# Designing a minibinder against a PadR family regulator

The target is a PadR family transcriptional regulator from unclassified Lysinibacillus.

Target sequence: MAIQIFILSKLMDGDNYPYNLKKQISELQSLDSINGLTESKLYYHIESLAKQGLIETKEVIKEDNRPDKHVFSITEKGREALPKKIYKSLESANTIGDMVIGLANMKYVDRDKIVHILEKKLNGMHSKWDLLFKSERKHLVKPGVEVLADFVSDYANFRIQGSIQYLERLIEHVRKEEI

Starting binder: QFKNEFARQIYEFATAYFLIIVLYADEEGDPEILEAAEKWFKKAMGIVKEIEEEAEEEEEEEEEEEEE

In silico complex, binder last:
């Protein structure tokens, strides 16, 4: 998903070709080193976007002693799809790293819709954690290990409340157009 | 392996807390305590499963859209 959003966002700025896109992506390699982008993976995504009608071959540039350059442009369908892909990317985001490519492309989306998506995530985390964490469980712990059980609870709550607090801060930055 | 970090945090908490209850229960263990602990643990795992299934659905939808 992130790669296709990247390709479409770059083609919003102008026509491009696969070698140049790969060069730009490789400069971001630290962000996705485990799933490392191969040339075949890049061409797979380009073919997928073309098959969907989101991009098209605009021009073939002949090169002396080199493979031809296939220049792609975004279609009207592609321009309409980019915001939808960004919304889905944030809806399905599991980590802050999953959110970066969408949040870096706020100019293509409805800001209020982004806020709604993030608020839905926040409210889901709040309600699910409250459901579990406020469930009566202390009486299940043998007296000799209450301190260990309390430590485990406190540590979990610290981490999860930290995640909730940082998502709240992110939402506020988006509302204030600071992102 | 977890797709969602929040699900992983819940899983880690619930498994650690349940293990404390179960490992430190005496041999005659109170069956009401162990039954209640299992219900609480299943509730936690139900939440984890719901989150992870949602993450899998989003991944499948992304693949279908890419193939469209």
């Amino acid at each position: 998903m992130a790669i296709q959003i990247f390709i479409l966002s770059k083609l919003m700025d102008g026509d491009n070709y696969p070698y140049n896109l790969k060069k730009q992506i490789s400069e971001l390699q630290s962000l996705d080193s485990i799933n490392g982008l191969t040339e075949s993976k890049l061409y797979y995504h380009i073919e997928s976007l073309a098959k969907q009608g989101l991009i098209e071959t605009k021009e073939v540039i002949k090169e002396d002693n080199r493979p031809d350059k296939h220049v792609f442009s975004i279609t009207e369908k592609g321009r309409e799809a980019l915001p939808k892909k960004i919304y889905k990317s944030l809806e399905s985001a599991n980590t802050i790293g999953d959110m970066v490519i969408g949040l870096a492309n706020m100019k293509y989306v409805d800001r209020d819709k982004i806020v709604h998506i993030l608020e839905k995530k926040l409210n889901g985390m709040h309600s699910k954690w409250d459901l579990l964490f406020k469930s009566e469980r202390k009486h299940l712990v043998k007296p000799g290990v209450e301190v260990l059980a309390d430590f485990v609870s406190d540590y979990a709550n610290f981490r999860i409340q930290g995640s909730i607090q940082y998502l709240e801060r992110l939402i506020e930055h988006v509302r204030k157009e600071e992102i | 392996q977890f797709k969602n970090e929040f699900a992983r945090q819940i899983y880690e908490f619930a498994t650690a807390y349940f293990l404390i209850i179960v490992l430190y229960a005496d041999e005659e263990g109170d069956p009401e305590i162990l039954e209640a602990a299992e219900k609480w643990f299943k509730k936690a795992m139900g939440i984890v499963k719901e989150i992870e299934e949602e993450a899998e659905e989003e991944e499948e939808e992304e693949e279908e859209e890419e193939e469209e």

Every structure and outcome here reflects a computer model's reading of the interface rather than an experiment.

1. How does the starting binder, our first template, respond to I10->V + Y17->R? I10 rests on target W129, and Y17 on target R137, V141 and A149. The mutant scores below the template and is dropped. V10 only grazes target L132, while R17 forms a salt bridge with target E136 and a hydrogen bond to the A149 backbone. These polar links apparently cannot replace the lost packing.

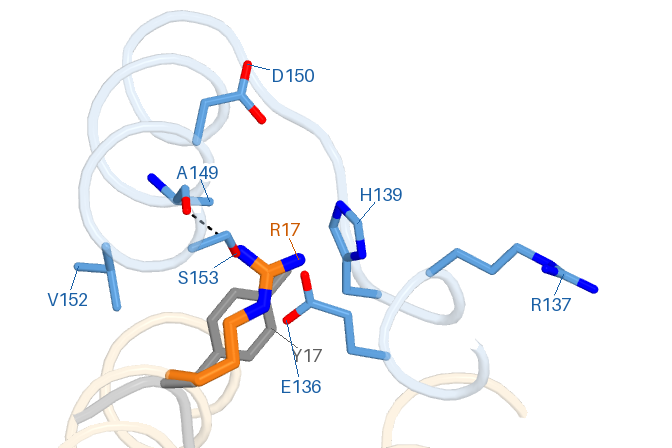
Y17->R, with the old side chain gray, the new one orange and target residues, including E136, R137 and A149, blue. Throughout, dashed lines are the polar contacts of just the one model drawn; the text counts only contacts that most of the models share.

2. What does Y24->G + K43->F do? Y24 lies against target V145; K43 touches target L131 and hydrogen-bonds to S135. The pair is expected to enhance affinity, and this mutant becomes the template. G24 makes little contact, but F43 covers target L131 and L132, and binder W40 takes over bonding to S135. A ring plausibly suits these leucines better than lysine does, though either mutation could be responsible.

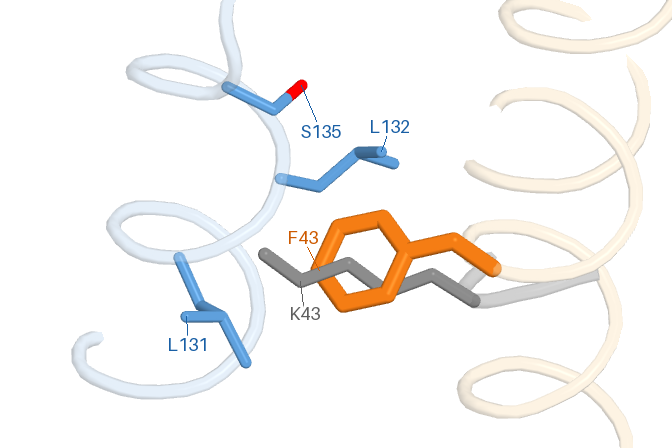
K43->F beside target L131, L132 and S135.

3. How does F6->R + E67->Y fare? F6 nestles among target M125, K128, W129 and I160, while E67 just brushes target Y44. This mutant is expected to reduce affinity, so the template stays. R6 touches target M125 and I164 and hydrogen-bonds to S163, while Y67 finds no lasting partner. Putting a charge in a largely hydrophobic site is the likely cost.

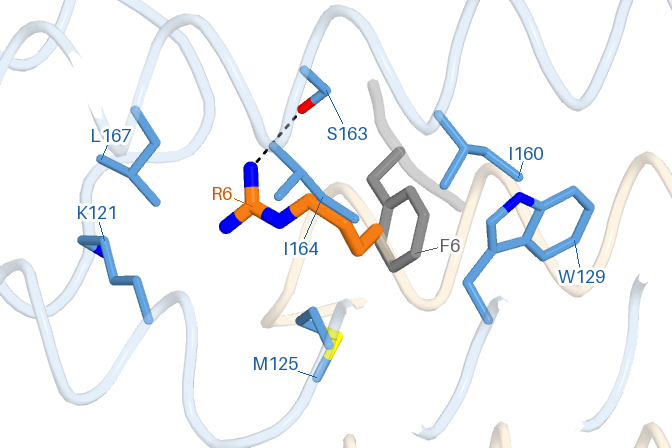
F6->R among target M125, W129, I160, S163 and I164.

4. What follows from E28->R + E66->P? E28 forms a salt bridge with target K142; E66 touches target M1 and Q4 and hydrogen-bonds to the M1 backbone. The mutant scores about level with the template and is not kept. R28 merely skims target K142 and P143, and P66 holds no stable contact, suggesting that neither glutamate is essential.

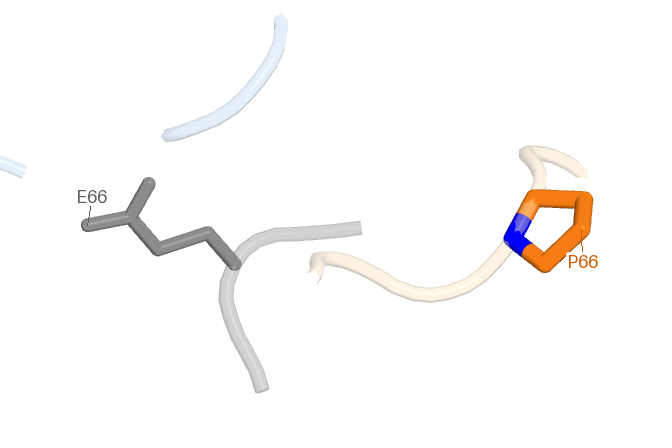
E66->P, with the old binder overlaid on the new pose and no target residue near enough to draw.

5. Where does G24->W + W40->E land? G24 scarcely reaches target K142, whereas W40 lies on target L132 and R137 and hydrogen-bonds to S135. It scores below the template, which stands. W24 meets target K142 and V145, and E40 keeps the S135 bond and pairs with R137. However, binder positions 13, 40 and 44 all lose target L132, which may outweigh the contacts that binder I10 and I47 gain there.

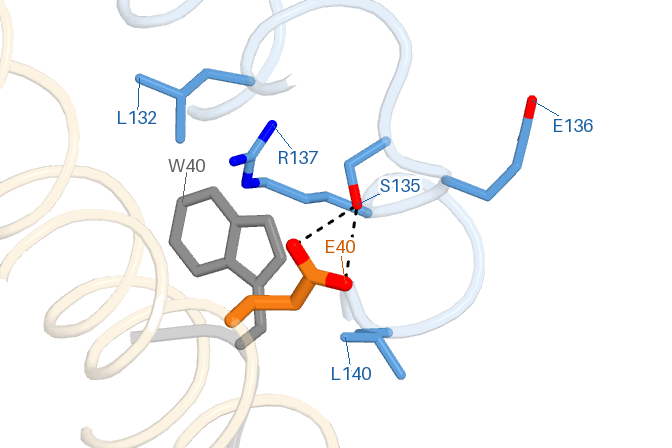
W40->E near target L132, S135 and R137.

6. What is the effect of E5->S + Y17->D? E5 lightly touches target N94 and R159, and Y17 sits against target R137, V141 and A149. The mutations are expected to reduce affinity and are discarded. S5 remains marginal, and D17 makes only a salt bridge with R137. As with arginine here, a charge pair seems a poor substitute for the ring.

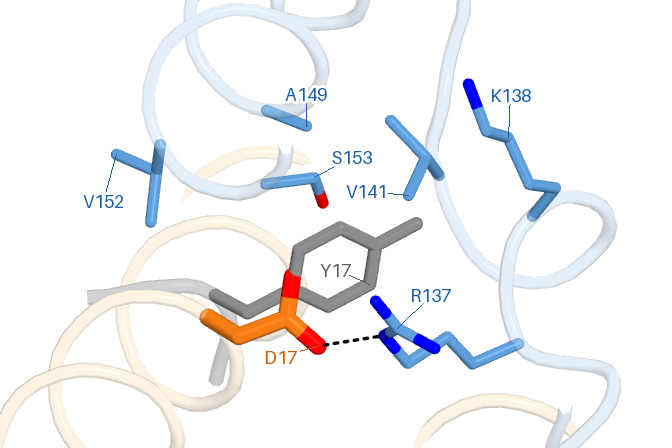
Y17->D facing target R137, V141 and A149.

7. How does I21->D + E62->F compare? I21 leans on target L140; E62 touches target M1 and hydrogen-bonds to S92. The mutant scores far below the template and is rejected. F62 keeps only M1, and D21 has no steady partner. Replacing isoleucine with a charge beside a leucine probably does much of the damage, although that mutation is not tested alone.

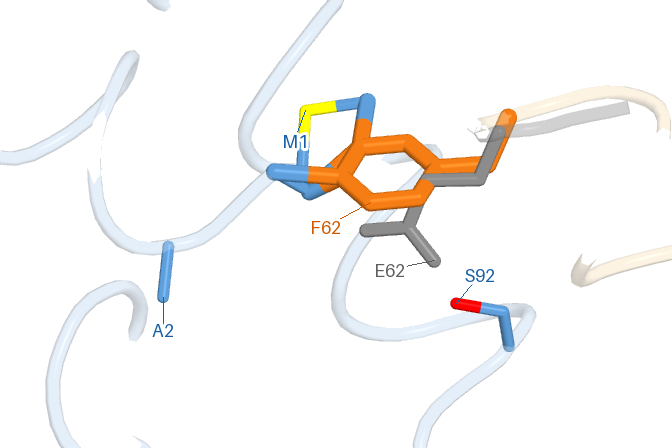
E62->F beside target M1, A2 and S92.

8. What comes of E58->L + E66->D? E58 contacts target S92, while E66 touches target M1 and Q4 and bonds to the M1 backbone. Scoring above the template, this mutant replaces it. L58 stays on S92; D66 keeps the M1 bond, adds a salt bridge with target K85 and bonds through its backbone to Q52. The shorter acid may be better placed, or leucine easier to bury than glutamate.

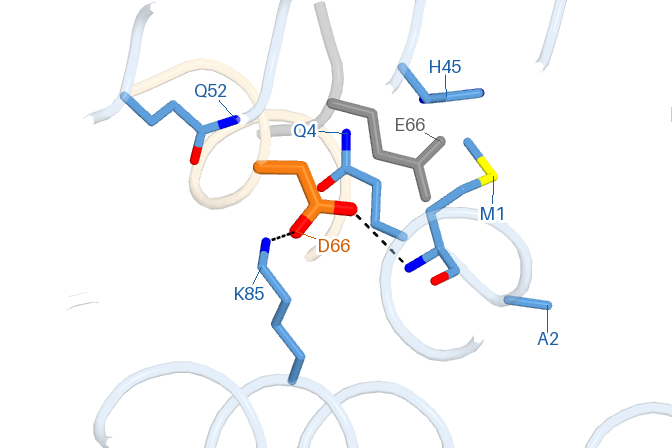
E66->D among target M1, Q4, Q52 and K85.

9. What happens with A36->Y + L58->H? A36 touches target L140, and L58 target S92. The combination is expected to reduce affinity and is left behind. Both new residues keep the same partners, and binder E50 slips off target K128. The contacts do not clearly explain the result.

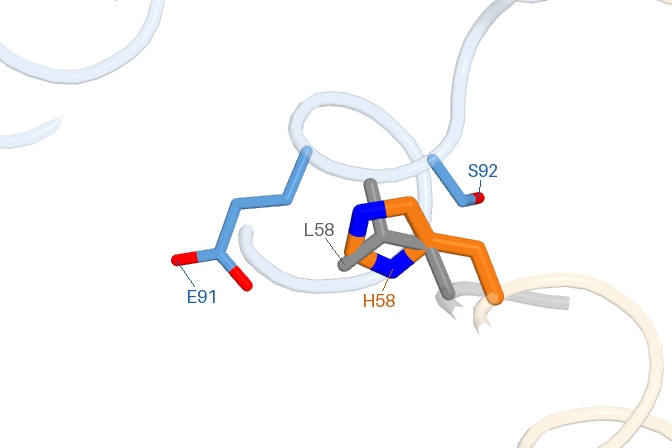
L58->H next to target E91 and S92.

10. How does E5->P + E68->Q turn out? E5 and E68 have only glancing contact with target N94 and Q52, respectively. This mutant is expected to enhance affinity and is the new template. P5 settles against target N94 and T95, binder I10 meets target W129, and Q68 stays peripheral. Proline may both add packing and steady the start of the first helix, though its share is not isolated.

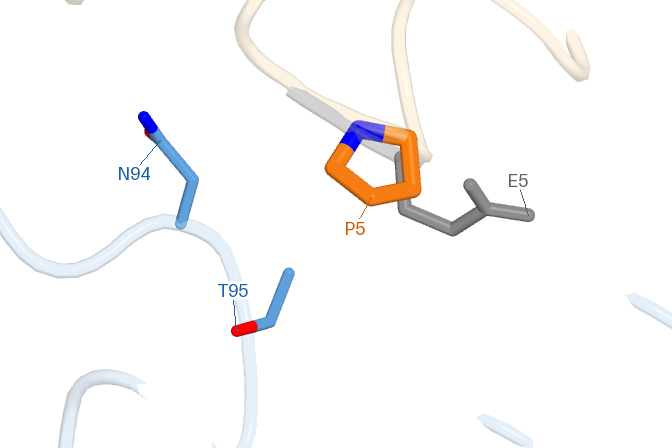
E5->P beside target N94 and T95.

11. What about I33->T + E62->A? I33 touches target L140; E62 lies against target M1 and K88 and hydrogen-bonds to S92 and the M1 backbone. Predicted affinity hardly moves, and the template is retained. T33 still reaches L140, while A62 only brushes S92. The glutamate's bonds appear dispensable, perhaps because water serves as well.

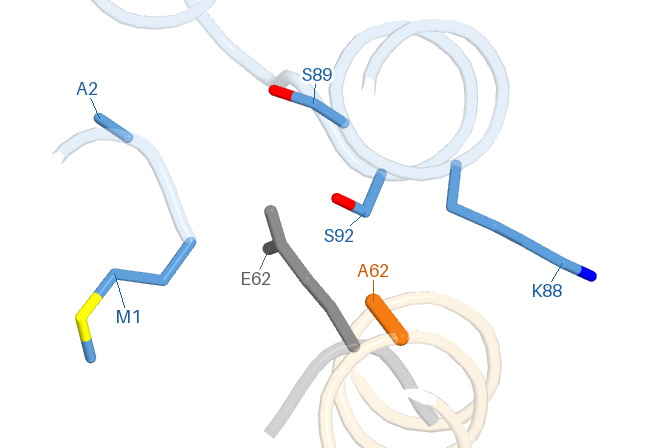
E62->A near target M1, K88 and S92.

12. Where does Y17->W + E54->Y place? Y17 contacts target R137, V141 and A149, and E54 grazes target K128. The mutant scores below the template and is set aside. W17 adds target K138 and V152, plus hydrogen bonds to S153 and the A149 backbone; Y54 hardly reaches target K120. The contacts leave the drop unexplained, though tryptophan's bulk might strain the fit.

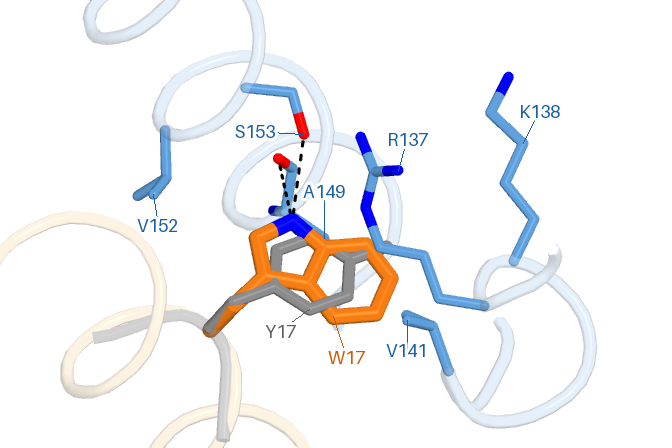
Y17->W among target R137, K138, V141, A149, V152 and S153.

13. What does K3->R + E60->A bring? K3 hydrogen-bonds through its backbone to target N94, and E60 has no regular partner. Affinity is expected to stay about the same, so neither mutation is kept. R3 preserves the bond, which needs no particular side chain, and A60 remains off the interface.

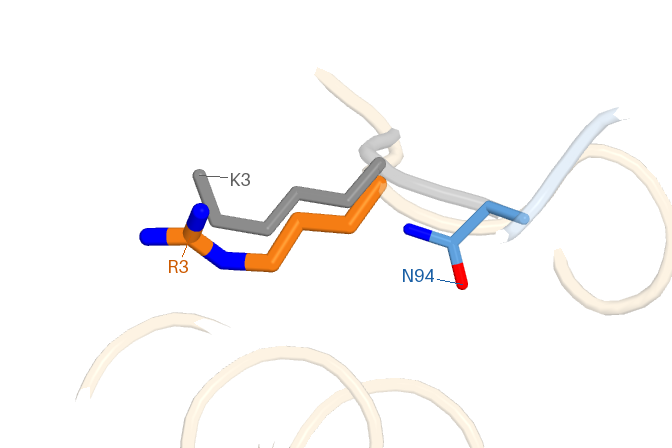
K3->R next to target N94.

14. How does the template respond to A25->I + A55->S? A25 and A55 sit at the fringes of target K142 and N94, respectively. The mutant scores on a par with it and is not adopted. I25 makes no lasting contact, while S55 and binder N4 hydrogen-bond to N94. These bonds may simply replace bonds to water.

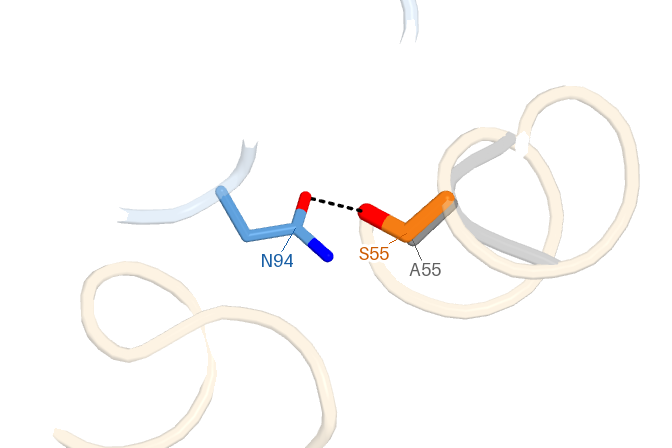
A55->S beside target N94.

15. And what of A36->E + A55->S? A36 rests on target L140, and A55 skims target N94. No clear change in affinity is predicted, and the template holds. E36 keeps L140 and hydrogen-bonds to target H139, while S55 again bonds to N94. Extra polar contacts at these edges seem to add little.

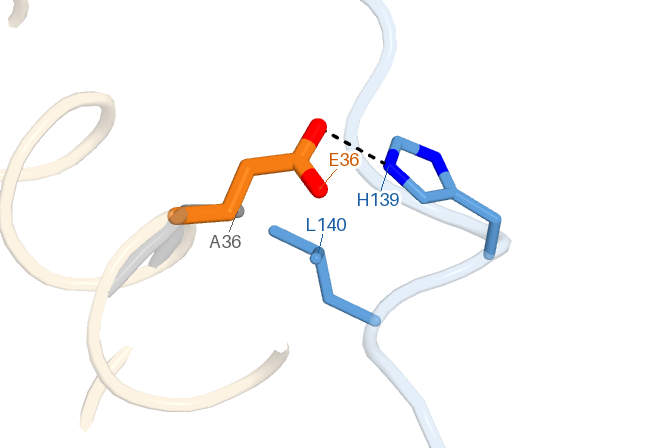
A36->E near target H139 and L140.

16. What results from F13->L + F43->W? F13 is surrounded by target W129, L132, R137, V152, S153 and A156, and F43 covers target L131 and L132. The pair is expected to reduce affinity sharply and is discarded. L13 loses R137 and S153, while W43 keeps both leucines and adds target S135. Leucine probably underfills the pocket, although crowding by W43 could contribute.

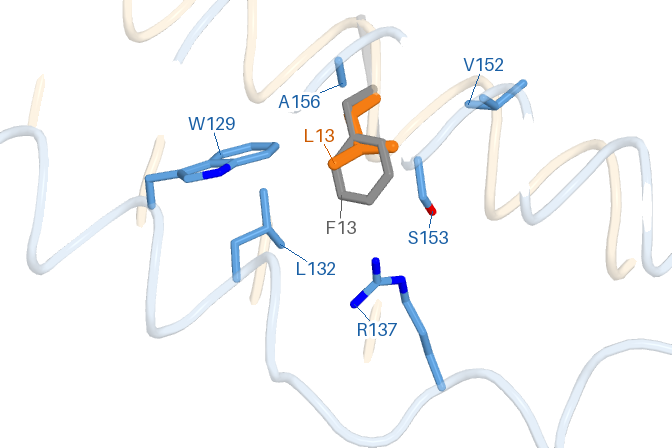
F13->L among target W129, L132, R137, V152, S153 and A156.

17. How does I33->T + E65->D perform? I33 lies on target L140, and E65 lightly touches target Q52, K85 and K88. The mutant roughly ties with the template, which remains. T33 keeps L140, and D65 forms a salt bridge with K88 as binder E62 lets go of it, possibly an even trade.

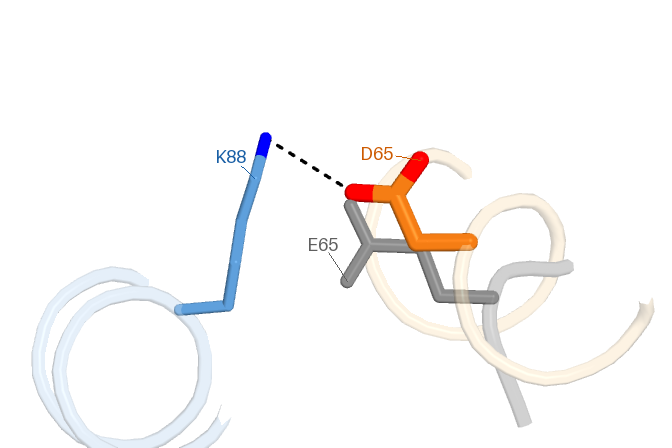
E65->D beside target K88.

18. What does F13->W + I33->T yield? F13 fills the target pocket lined by W129, L132, R137, V152, S153 and A156, and I33 touches target L140. Expected affinity is essentially unchanged, as is the template. W13 hydrogen-bonds to S153 and keeps every partner but V152, while T33 holds L140. The pocket seems to accept either aromatic ring.

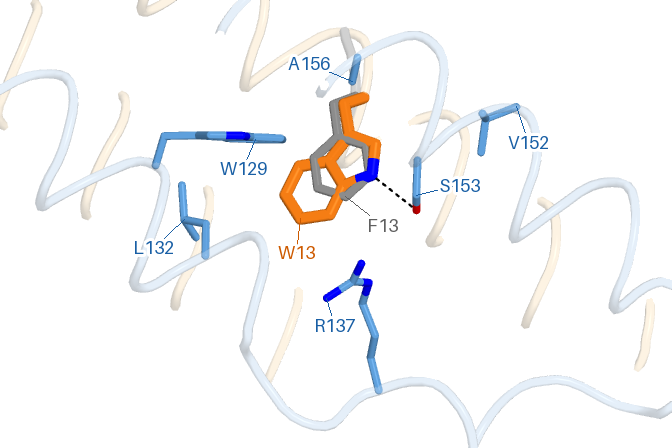
F13->W among target W129, L132, R137, V152, S153 and A156.

The best design is mutant 10, which scores far above the start and carries E5->P + Y24->G + K43->F + E58->L + E66->D + E68->Q.

Final binder: QFKNPFARQIYEFATAYFLIIVLGADEEGDPEILEAAEKWFKFAMGIVKEIEEEAEELEEEEEEEDEQ

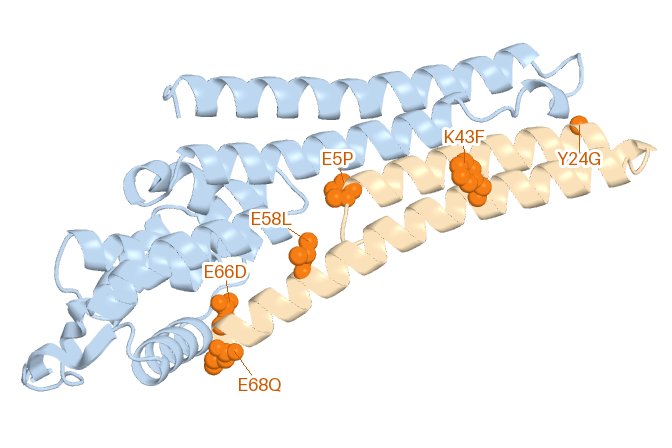
The final complex, with the target pale blue, the binder pale orange and side chains that differ from the start as orange spheres.

The predictions favor a binder that lays a hydrophobic, aromatic face on this target. On the first helix, that means F6 against target M125, W129 and I160; phenylalanine or tryptophan at position 13, between target W129, L132 and A156; Y17 against target R137, V141 and A149; and I21 on target L140. On the second helix, they favor W40 and F43 around target L132. Toward the ends, the preferred design has P5 at target N94 and T95, L58 at target S92 and D66 near target K85. Since mutations come in pairs, these individual preferences are inferences.

The mutants to avoid, by these predictions, put charges at binder positions 6, 17, 21 or 40, even where a salt bridge forms, or shrink position 13. Bigger rings at positions 17, 36 and 43 also appear only in lower-scoring mutants. Binder positions 3, 28, 33, 55, 60 and 65 tolerate the substitutions tried, and an added hydrogen bond at the rim is no guarantee of higher predicted affinity.